Molecular recognition of Kit by a minibinder

A binder to this site on human Kit, the mast/stem cell growth factor receptor, faced a problem of mixed chemistry. Aromatic and aliphatic side chains lay among acids, amides and stretches of exposed backbone. Covering such a surface can shield nonpolar groups from water, but any polar group buried along with them needs a new hydrogen-bonding partner.

The Kit target sequence: GAMVDKGFINIFPMINTTVFVNDGENVDLIVEYEAFPKPEHQQWIYMNRTFTDKWEDYPKSENESNIRYVSELHLTRLKGTEGGTYTFLVSNSDVNAAIAFNVYVNTKPEILTYDRLVNGMLQCVAAGFPEPTIDWYFCPGTEQRCSASVLPVDVQTLNSSGPPFGKLVVQSSIDSSAFKHNGTVECKAYNDVGKTSAYFNFAFKGNNKEQIHP

The starting binder, of 71 residues: MPRLRDLSPEELKLFARAYLRHIGVNVDGGTITAKRSDDVLDVEYDDGTVRVSLTIEISDKDNVFPFPRRR

A model of the two together, with the target as the first chain:
Amino acid sequence: GAMVDKGFINIFPMINTTVFVNDGENVDLIVEYEAFPKPEHQQWIYMNRTFTDKWEDYPKSENESNIRYVSELHLTRLKGTEGGTYTFLVSNSDVNAAIAFNVYVNTKPEILTYDRLVNGMLQCVAAGFPEPTIDWYFCPGTEQRCSASVLPVDVQTLNSSGPPFGKLVVQSSIDSSAFKHNGTVECKAYNDVGKTSAYFNFAFKGNNKEQIHP
Amino acid sequence: MPRLRDLSPEELKLFARAYLRHIGVNVDGGTITAKRSDDVLDVEYDDGTVRVSLTIEISDKDNVFPFPRRR
């Protein structure tokens, strides 16, 4: 026969541990777990903070109250900044166990900055999930309907230290030294969720170049 | 640690299933029976393709005697 001389905990996710939600949506992270002896400490953690509310932990039923349990974390109206890893921790007198959910929040891009740099470059920085693409357009005058593409000279993805959690940041630049006419340059950041644009307006008056921001 | 004699019949089935999972046996979806006498639990699991039968001894004390002995 077999001997049971130490307690145990088995944790089962009741949803996929990789979670995709849209901005503003709710999701419940649900686990069931088996514990013998009974669990003594349960918690949900995100970004080194323990949830003090919005979660429940209970026996799966009255006739399972010494063996099987449910824990649920209720995430409401998620923002792109709330993506990342949510961890359930549980312990009894003998053992500790944990399980993690990786939550990705789909959001349309947001332009964080758009600048004319000292070297004559135009730069846009956008954040979103999935990863944004930045396209550049030019149109004459100050109109904001631009169709002539401008190729970037530099494109970088910034600040990734692991799986993409929250928003991914992309930086793109173009060389403005070739622009010789009054016009509008559009920086368009987009992903499968949506798009956002920023505009650079150029008005040439005699020998004095001026940038008019929107 | 709760003693086997303190668990209801339904809790004994859940304990048996949980213990089998703990030692690496996949027991999702099948039927299980668990019969106890004092600190001994007789377990049978069957899912139609896999069948497992074993006897589990549960001690109220840490690290009870190893069983069986090799001599």

All structures came from modelling, and all effects on binding were predicted by evaluating those modelled interfaces rather than by experiment. Each trial made several substitutions in the reference, meaning the best design so far, initially the starting binder. Target residues are introduced below with the name Kit; all others belong to the binder.

1. The first trial combined L7G, E10R, E11K and T55S. Loop residue L7 had packed against Kit F36 and N66, while E10 and E11 in helix 1 had hydrogen-bonded to Kit N63 and N66, respectively. T55, in strand 3, had paired through its backbone with Kit A2. Predicted binding was greatly reduced, and the variant had no reliable docked position. Removing a nonpolar side chain while exchanging two hydrogen-bond acceptors for positively charged donors probably weakened the hold on the Kit loop.

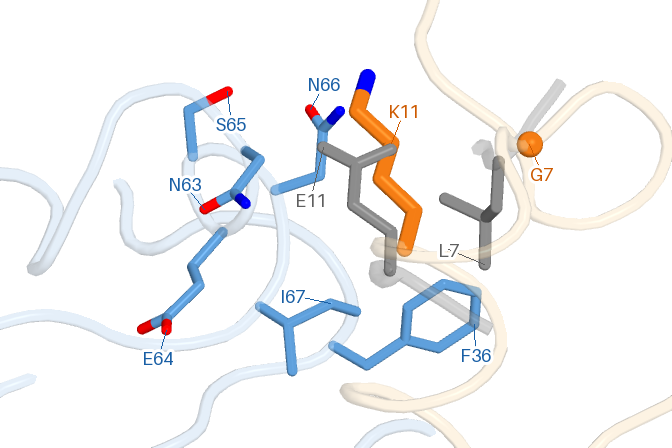
E11K and L7G overlaid on the earlier pose near Kit F36, N63 and N66, with old side chains gray, new ones orange and target residues blue. Each close-up shows one of several predicted models, with close polar atoms joined by dashes; the description keeps to bonds found in a majority of the models.

2. L14R, A18F and R21Q all fell in helix 1. L14 had rested on Kit E64 and I67. A18 had lain against Kit F8 and E34, with a backbone hydrogen bond to Kit N10. R21 had packed on Kit F12 and formed a salt bridge with Kit E34, though close to the like-charged Kit R68. The result was a large predicted loss, with no well-defined complex. Phenylalanine may have been too bulky for the space alanine occupied, and neutral glutamine could not preserve the salt bridge.

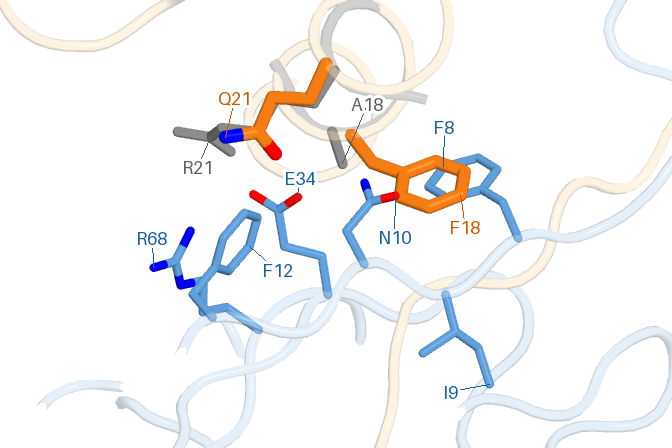
R21Q and A18F overlaid on the earlier pose beside Kit F8, F12 and E34.

3. Next came L14K, T55L and E57R. L14 had contacted Kit E64 and I67; strand 3 residues T55 and E57 had both made backbone hydrogen bonds to Kit A2, and E57 had also packed on Kit M3. This variant was a much poorer predicted binder, and its placement was uncertain. Backbone bonds need no particular side chain, so the contacts alone did not explain the result, although replacing threonine may have made the strand less stable.

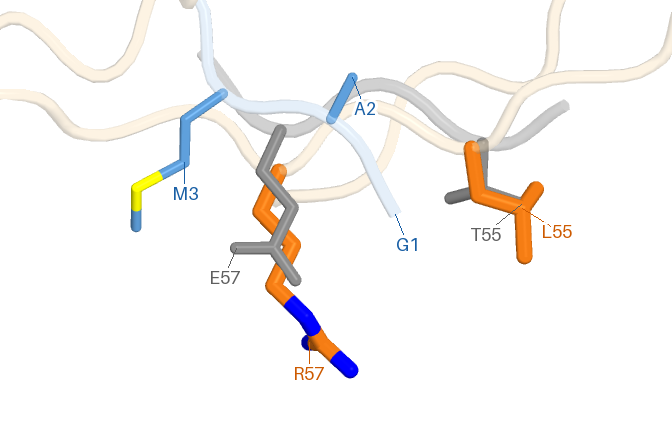
E57R and T55L overlaid on the earlier pose along Kit G1, A2 and M3.

4. R5S changed a loop residue with no persistent target contact, L14Q replaced the leucine against Kit E64 and I67, and S59P altered a strand 3 residue that grazed Kit V4. Predicted binding fell sharply, leaving no dependable pose. Proline lacks a backbone amide hydrogen and often disrupts strands, which made S59P a plausible cause, but its effect could not be separated from the other two.

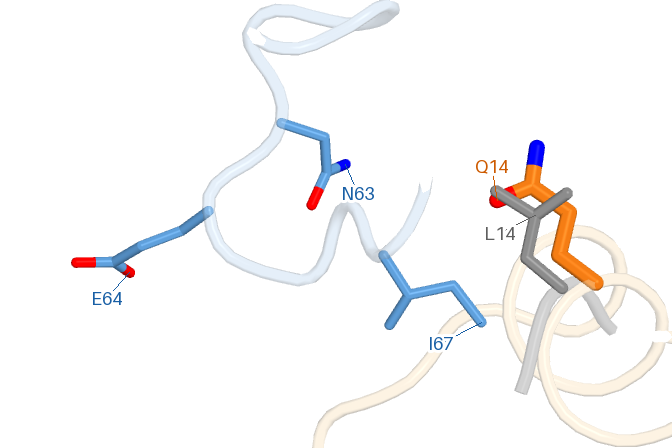
L14Q near Kit N63, E64 and I67.

5. This trial joined R21F, T55L and S59R. R21 had engaged Kit F12 and E34, T55 the backbone of Kit A2, and S59, only faintly, Kit V4. A large predicted loss followed, and the binder found no settled position. Phenylalanine might in principle have packed on Kit F12, but it offered no charge to Kit E34. The two strand substitutions may also have contributed.

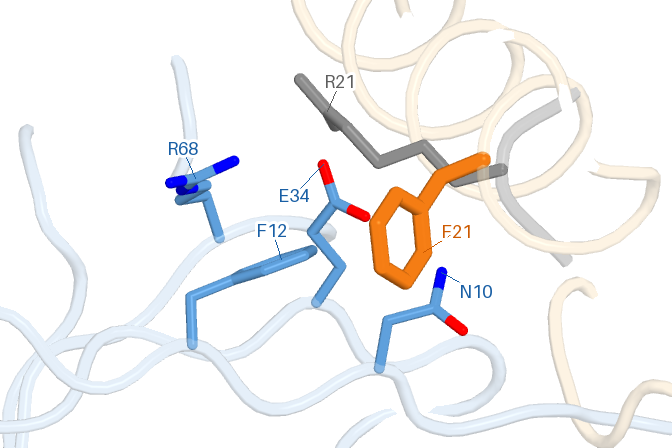
R21F overlaid on the earlier pose beside Kit F12, E34 and R68.

6. E10N, L14F and R21D altered the helix residues that had met, in turn, Kit N63, Kit E64 and I67, and Kit F12 and E34. Predicted binding was severely reduced, with no trustworthy model of the complex. Aspartate could have eased repulsion from Kit R68, but it would have set a negative charge near Kit E34, probably the costlier change. The starting binder remained the reference.

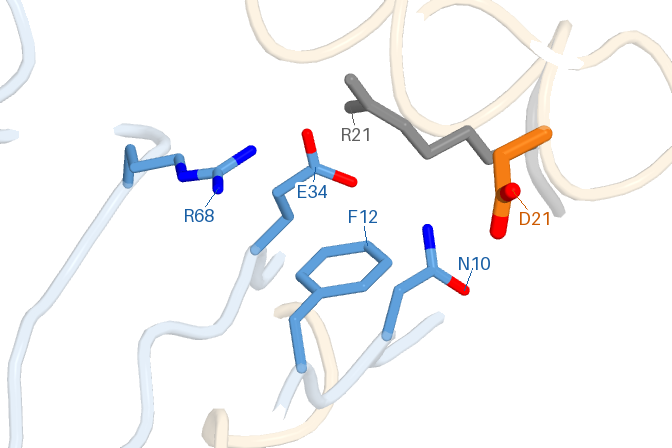
R21D overlaid on the earlier pose near Kit F12, E34 and R68.

7. V50L lay in a loop, and D62G, P66A and P68L in strand 4. Of the original residues, only D62 had reached the target, brushing Kit D5. Predicted binding was improved, and this variant became the reference. The binder shifted: A66 lightly met Kit M3 and V4, L68 lightly met Kit G1 and A2, and F67 gained packing on Kit M3. L50 and G62 made no lasting contact. F15 left Kit V4, and T55 and E57 lost their backbone bonds to Kit A2. Removing the prolines plausibly let strand 4 lie along the start of the Kit chain in place of strand 3, though no substitution was tested alone.

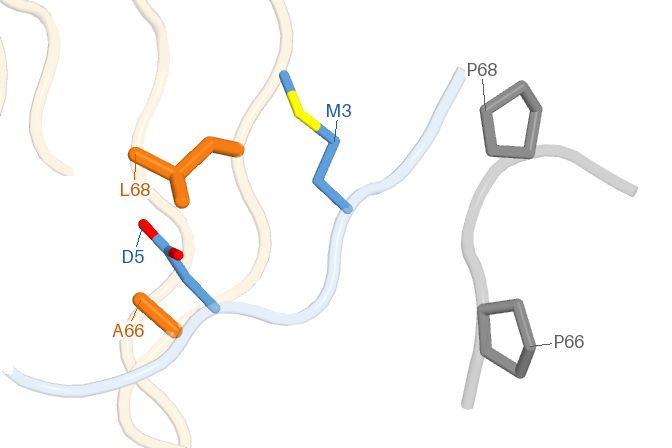
P68L and P66A near Kit M3 and D5, with the old binder overlaid on the new pose.

8. A18S, L68Y and R69E were tried together. A18 had still sat against Kit F8 and E34, whereas L68 had skimmed Kit G1 and A2, and loop residue R69 had skimmed Kit G1. The variant was a far poorer predicted binder and could not be placed reliably. Serine is scarcely larger than alanine, but its hydroxyl may have been costly to bury beside an aromatic ring, and it favors helices less.

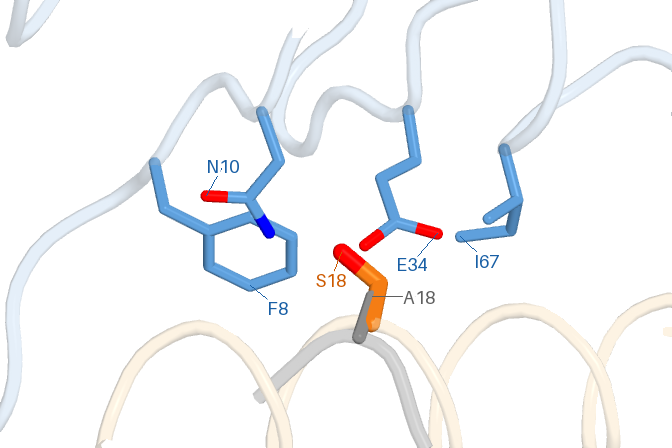
A18S overlaid on the earlier pose among Kit F8, N10 and E34.

9. L7F, L14Q and R51Y replaced the leucine on Kit F36 and N66, the leucine on Kit E64 and I67, and a strand 3 arginine without regular target contact. They gave a large predicted gain and were all carried forward into a new reference. The pose shifted again. F7 packed on Kit S65 and Q14 on Kit R68, while Y51 stayed off the interface. M1 gained Kit F36 as L4 lost it, and P2 moved from Kit K38 and N66 to Kit E64 and S65. In this design, the backbones of V64, A66 and L68 paired with Kit D5, M3 and G1, respectively. The gain may have reflected a better overall seating of the binder. L14Q had also appeared in trial 4, so that earlier loss did not show glutamine to be unsuitable in itself.

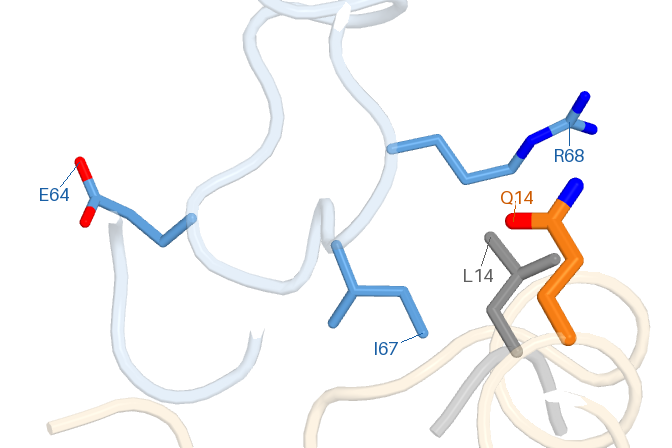
L14Q beside Kit E64, I67 and R68.

10. A18V changed the alanine against Kit F8 and E34, I58S the strand 3 isoleucine on Kit F36, and F67Y the strand 4 phenylalanine on Kit A2. Predicted binding dropped steeply, and no convincing pose emerged. Branched valine may have crowded the close approach of the helix, while serine would have withdrawn nonpolar cover from Kit F36.

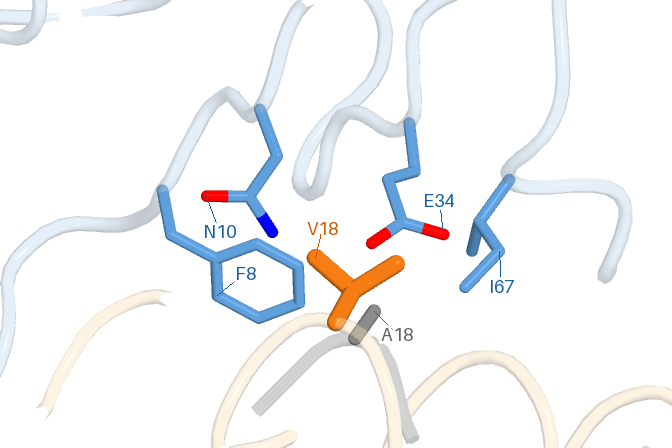
A18V overlaid on the earlier pose near Kit F8, N10 and E34.

11. The substitutions here were F7W, Q14M, A18S and F67R. F7 had packed on Kit S65, Q14 on Kit R68, A18 on Kit F8 and E34, and F67 on Kit A2. The predicted loss was large, and the docking became indeterminate. Serine at position 18 again accompanied a loss, consistent with a preference for alanine, but the larger ring at position 7 or the new charge at position 67 could also have been responsible.

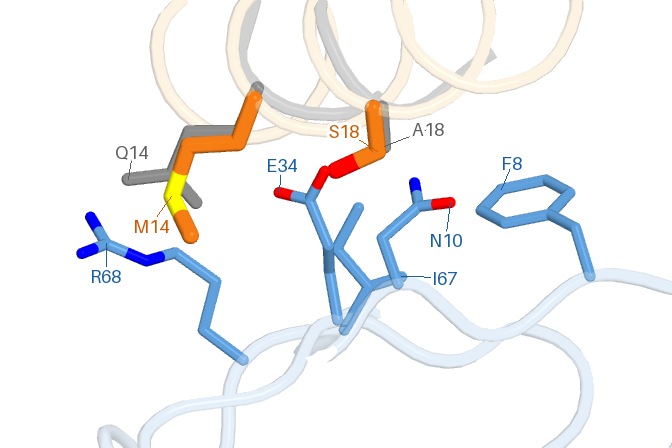
A18S and Q14M overlaid on the earlier pose near Kit F8, E34 and R68.

12. E11T, Y19I and L68I each introduced a side chain branched next to the backbone. E11 had hydrogen-bonded to Kit N63 and S65; Y19, also in helix 1, had bonded to Kit D5 and packed on Kit F8; and L68 had paired with Kit G1 and packed on Kit M3. Predicted binding was much reduced. T11 still packed on Kit S65 and I19 on Kit F8, but their hydrogen bonds were gone, and I68 only grazed Kit G1. M1 lost Kit F36 and P37, and A66 lost its packing on Kit M3. New contacts from P2 to Kit F36 and from Q14 to Kit I67 apparently could not compensate.

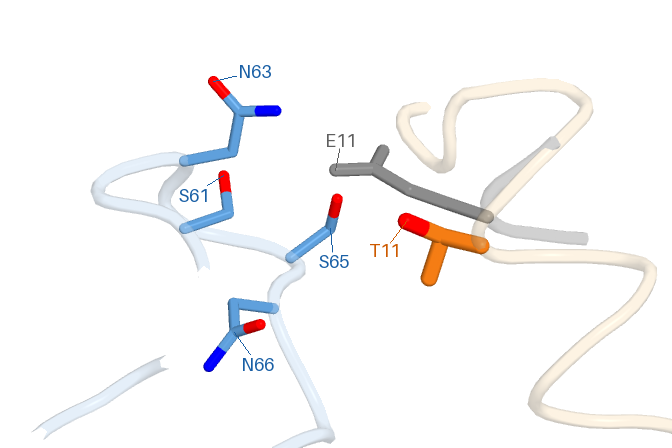
E11T beside Kit S61, N63, S65 and N66.

13. E11Q, A18V and V64F altered the glutamate bonded to Kit N63 and S65, the alanine against Kit F8 and E34, and the valine that had paired with Kit D5 while packing on Kit F36. The outcome was a heavy predicted loss without a credible bound arrangement. Glutamine could still have formed hydrogen bonds, so crowding at position 18 or 64 seemed the likelier explanation.

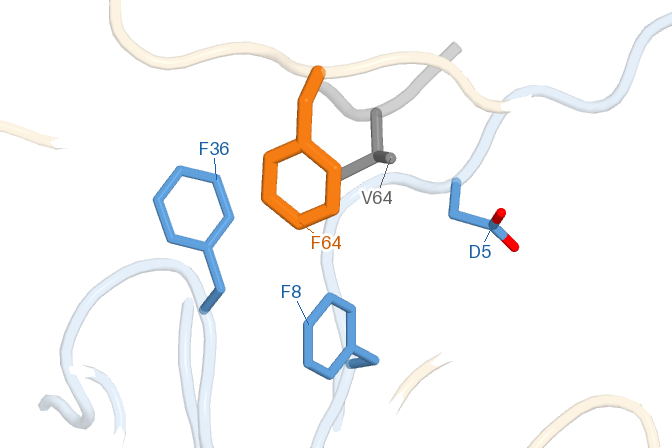
V64F overlaid on the earlier pose among Kit D5, F8 and F36.

14. M1F, R21S and V64Y followed. M1 had lain on Kit F36 and P37, R21 on Kit F12 with its salt bridge to Kit E34, and V64 against Kit D5 and F36. This was a much poorer predicted binder, with an unresolved pose. Serine could not supply the salt bridge, and tyrosine, like phenylalanine before it, may have overfilled the space beside Kit F36.

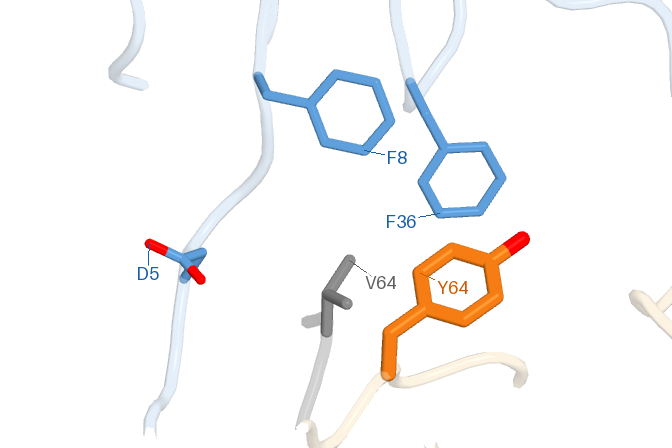
V64Y overlaid on the earlier pose near Kit D5, F8 and F36.

15. Y19G, I58V and A66G each shortened a side chain. Y19 had engaged Kit D5 and F8, I58 had covered Kit F36, and A66 had both paired with and packed on Kit M3. Predicted binding was greatly reduced. V58 kept its contact with Kit F36, which P2 now also reached, but G19 scarcely met Kit F8 and G66 scarcely met Kit M3. The glycines probably cost packing and hydrogen bonds while loosening the helix and strand.

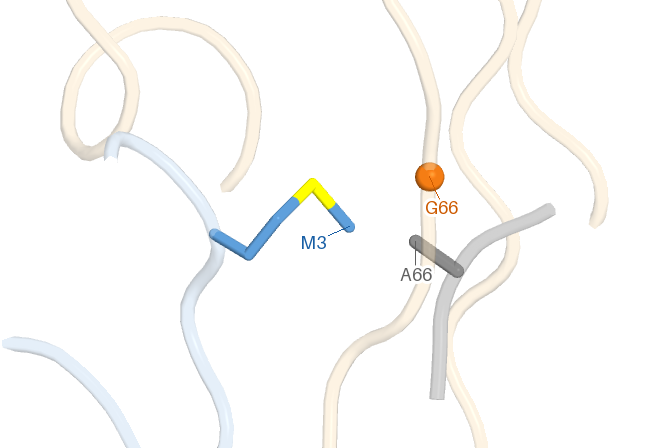
A66G next to Kit M3.

16. This set comprised F7L, F15Y, L50N and G62D. F7 had touched Kit S65, and helix residue F15 had nestled among Kit F8, F36 and I67. L50 had made no stable target contact, while G62 had lightly approached Kit D5, K6, F36 and P37. A large predicted loss resulted, and the binder's position was unclear. A tyrosine hydroxyl may have been poorly accommodated in the nonpolar cluster, and restoring aspartate at position 62 may have repelled Kit D5.

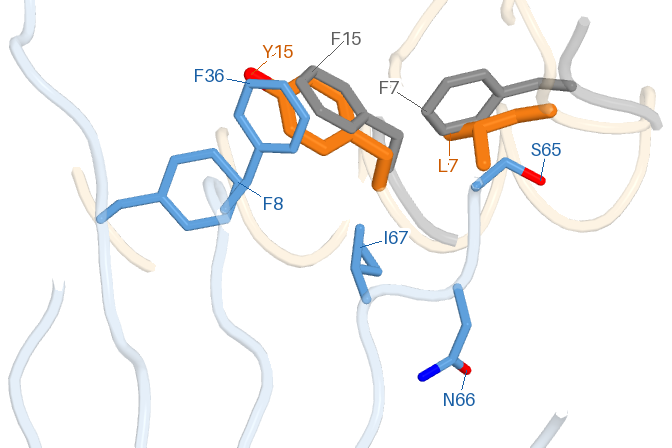
F15Y and F7L overlaid on the earlier pose near Kit F8, F36, S65 and I67.

17. P2I, R17I and Y19L replaced the proline on Kit E64 and S65, a helix arginine with no sustained target contact, and the tyrosine against Kit D5 and F8. Predicted binding was reduced by a wide margin, and the binder docked elsewhere. I2 packed on Kit H41, Q43, L89, V90 and S91, with a backbone bond to Kit Q43. L19 just reached Kit A100, and I17 remained uninvolved. Losing the proline's packing and the tyrosine's hydrogen bond may have weakened the preference for the original site.

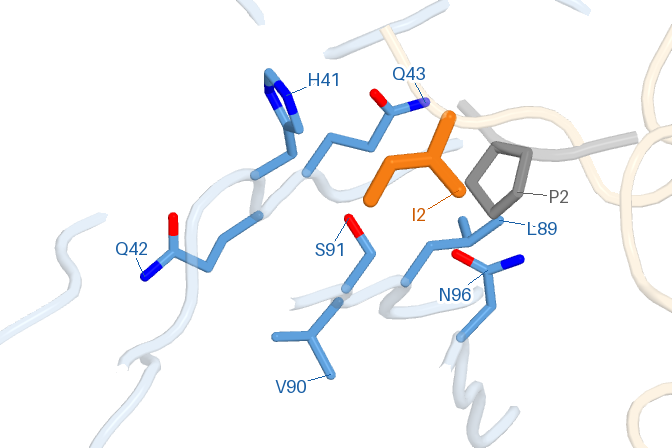
P2I near Kit H41, Q43, L89 and S91, with the old binder overlaid on the new pose.

The best design overall came from trial 9 and carried L7F, L14Q, V50L, R51Y, D62G, P66A and P68L. It was a far better predicted binder than the start, with a confidently modelled interface.

Its sequence: MPRLRDFSPEELKQFARAYLRHIGVNVDGGTITAKRSDDVLDVEYDDGTLYVSLTIEISDKGNVFAFLRRR

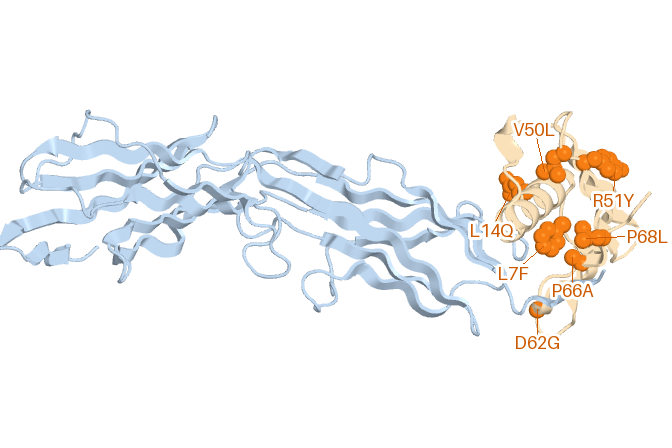
The whole final complex, with Kit pale blue, the binder pale orange and side chains differing from the start as orange spheres.

Because substitutions always came in groups, preferences at single positions remained inferences. The predictions favored nonpolar cover for Kit F8, F36 and I67, centered on F15 and supported by M1, I58 and a compact V64, with a small alanine at position 18. Around this core they favored matched polar groups: E11 accepting hydrogen bonds from Kit N63 and S65, aromatic Y19 and H22 covering Kit F8 while bonding to Kit D5, and positively charged R21 pairing with Kit E34. P2, F7 and Q14 completed the contact with Kit E64, S65 and R68.

The predictions also favored a strand 4 free of proline at positions 66 and 68, able to pair its backbone with the start of the Kit chain while A66 and L68 packed on Kit M3. They argued against larger or more polar residues at position 18, aromatic rings at position 64, glycine at positions 19 and 66, and giving up the tyrosine hydrogen bond at position 19 or the positive charge at position 21.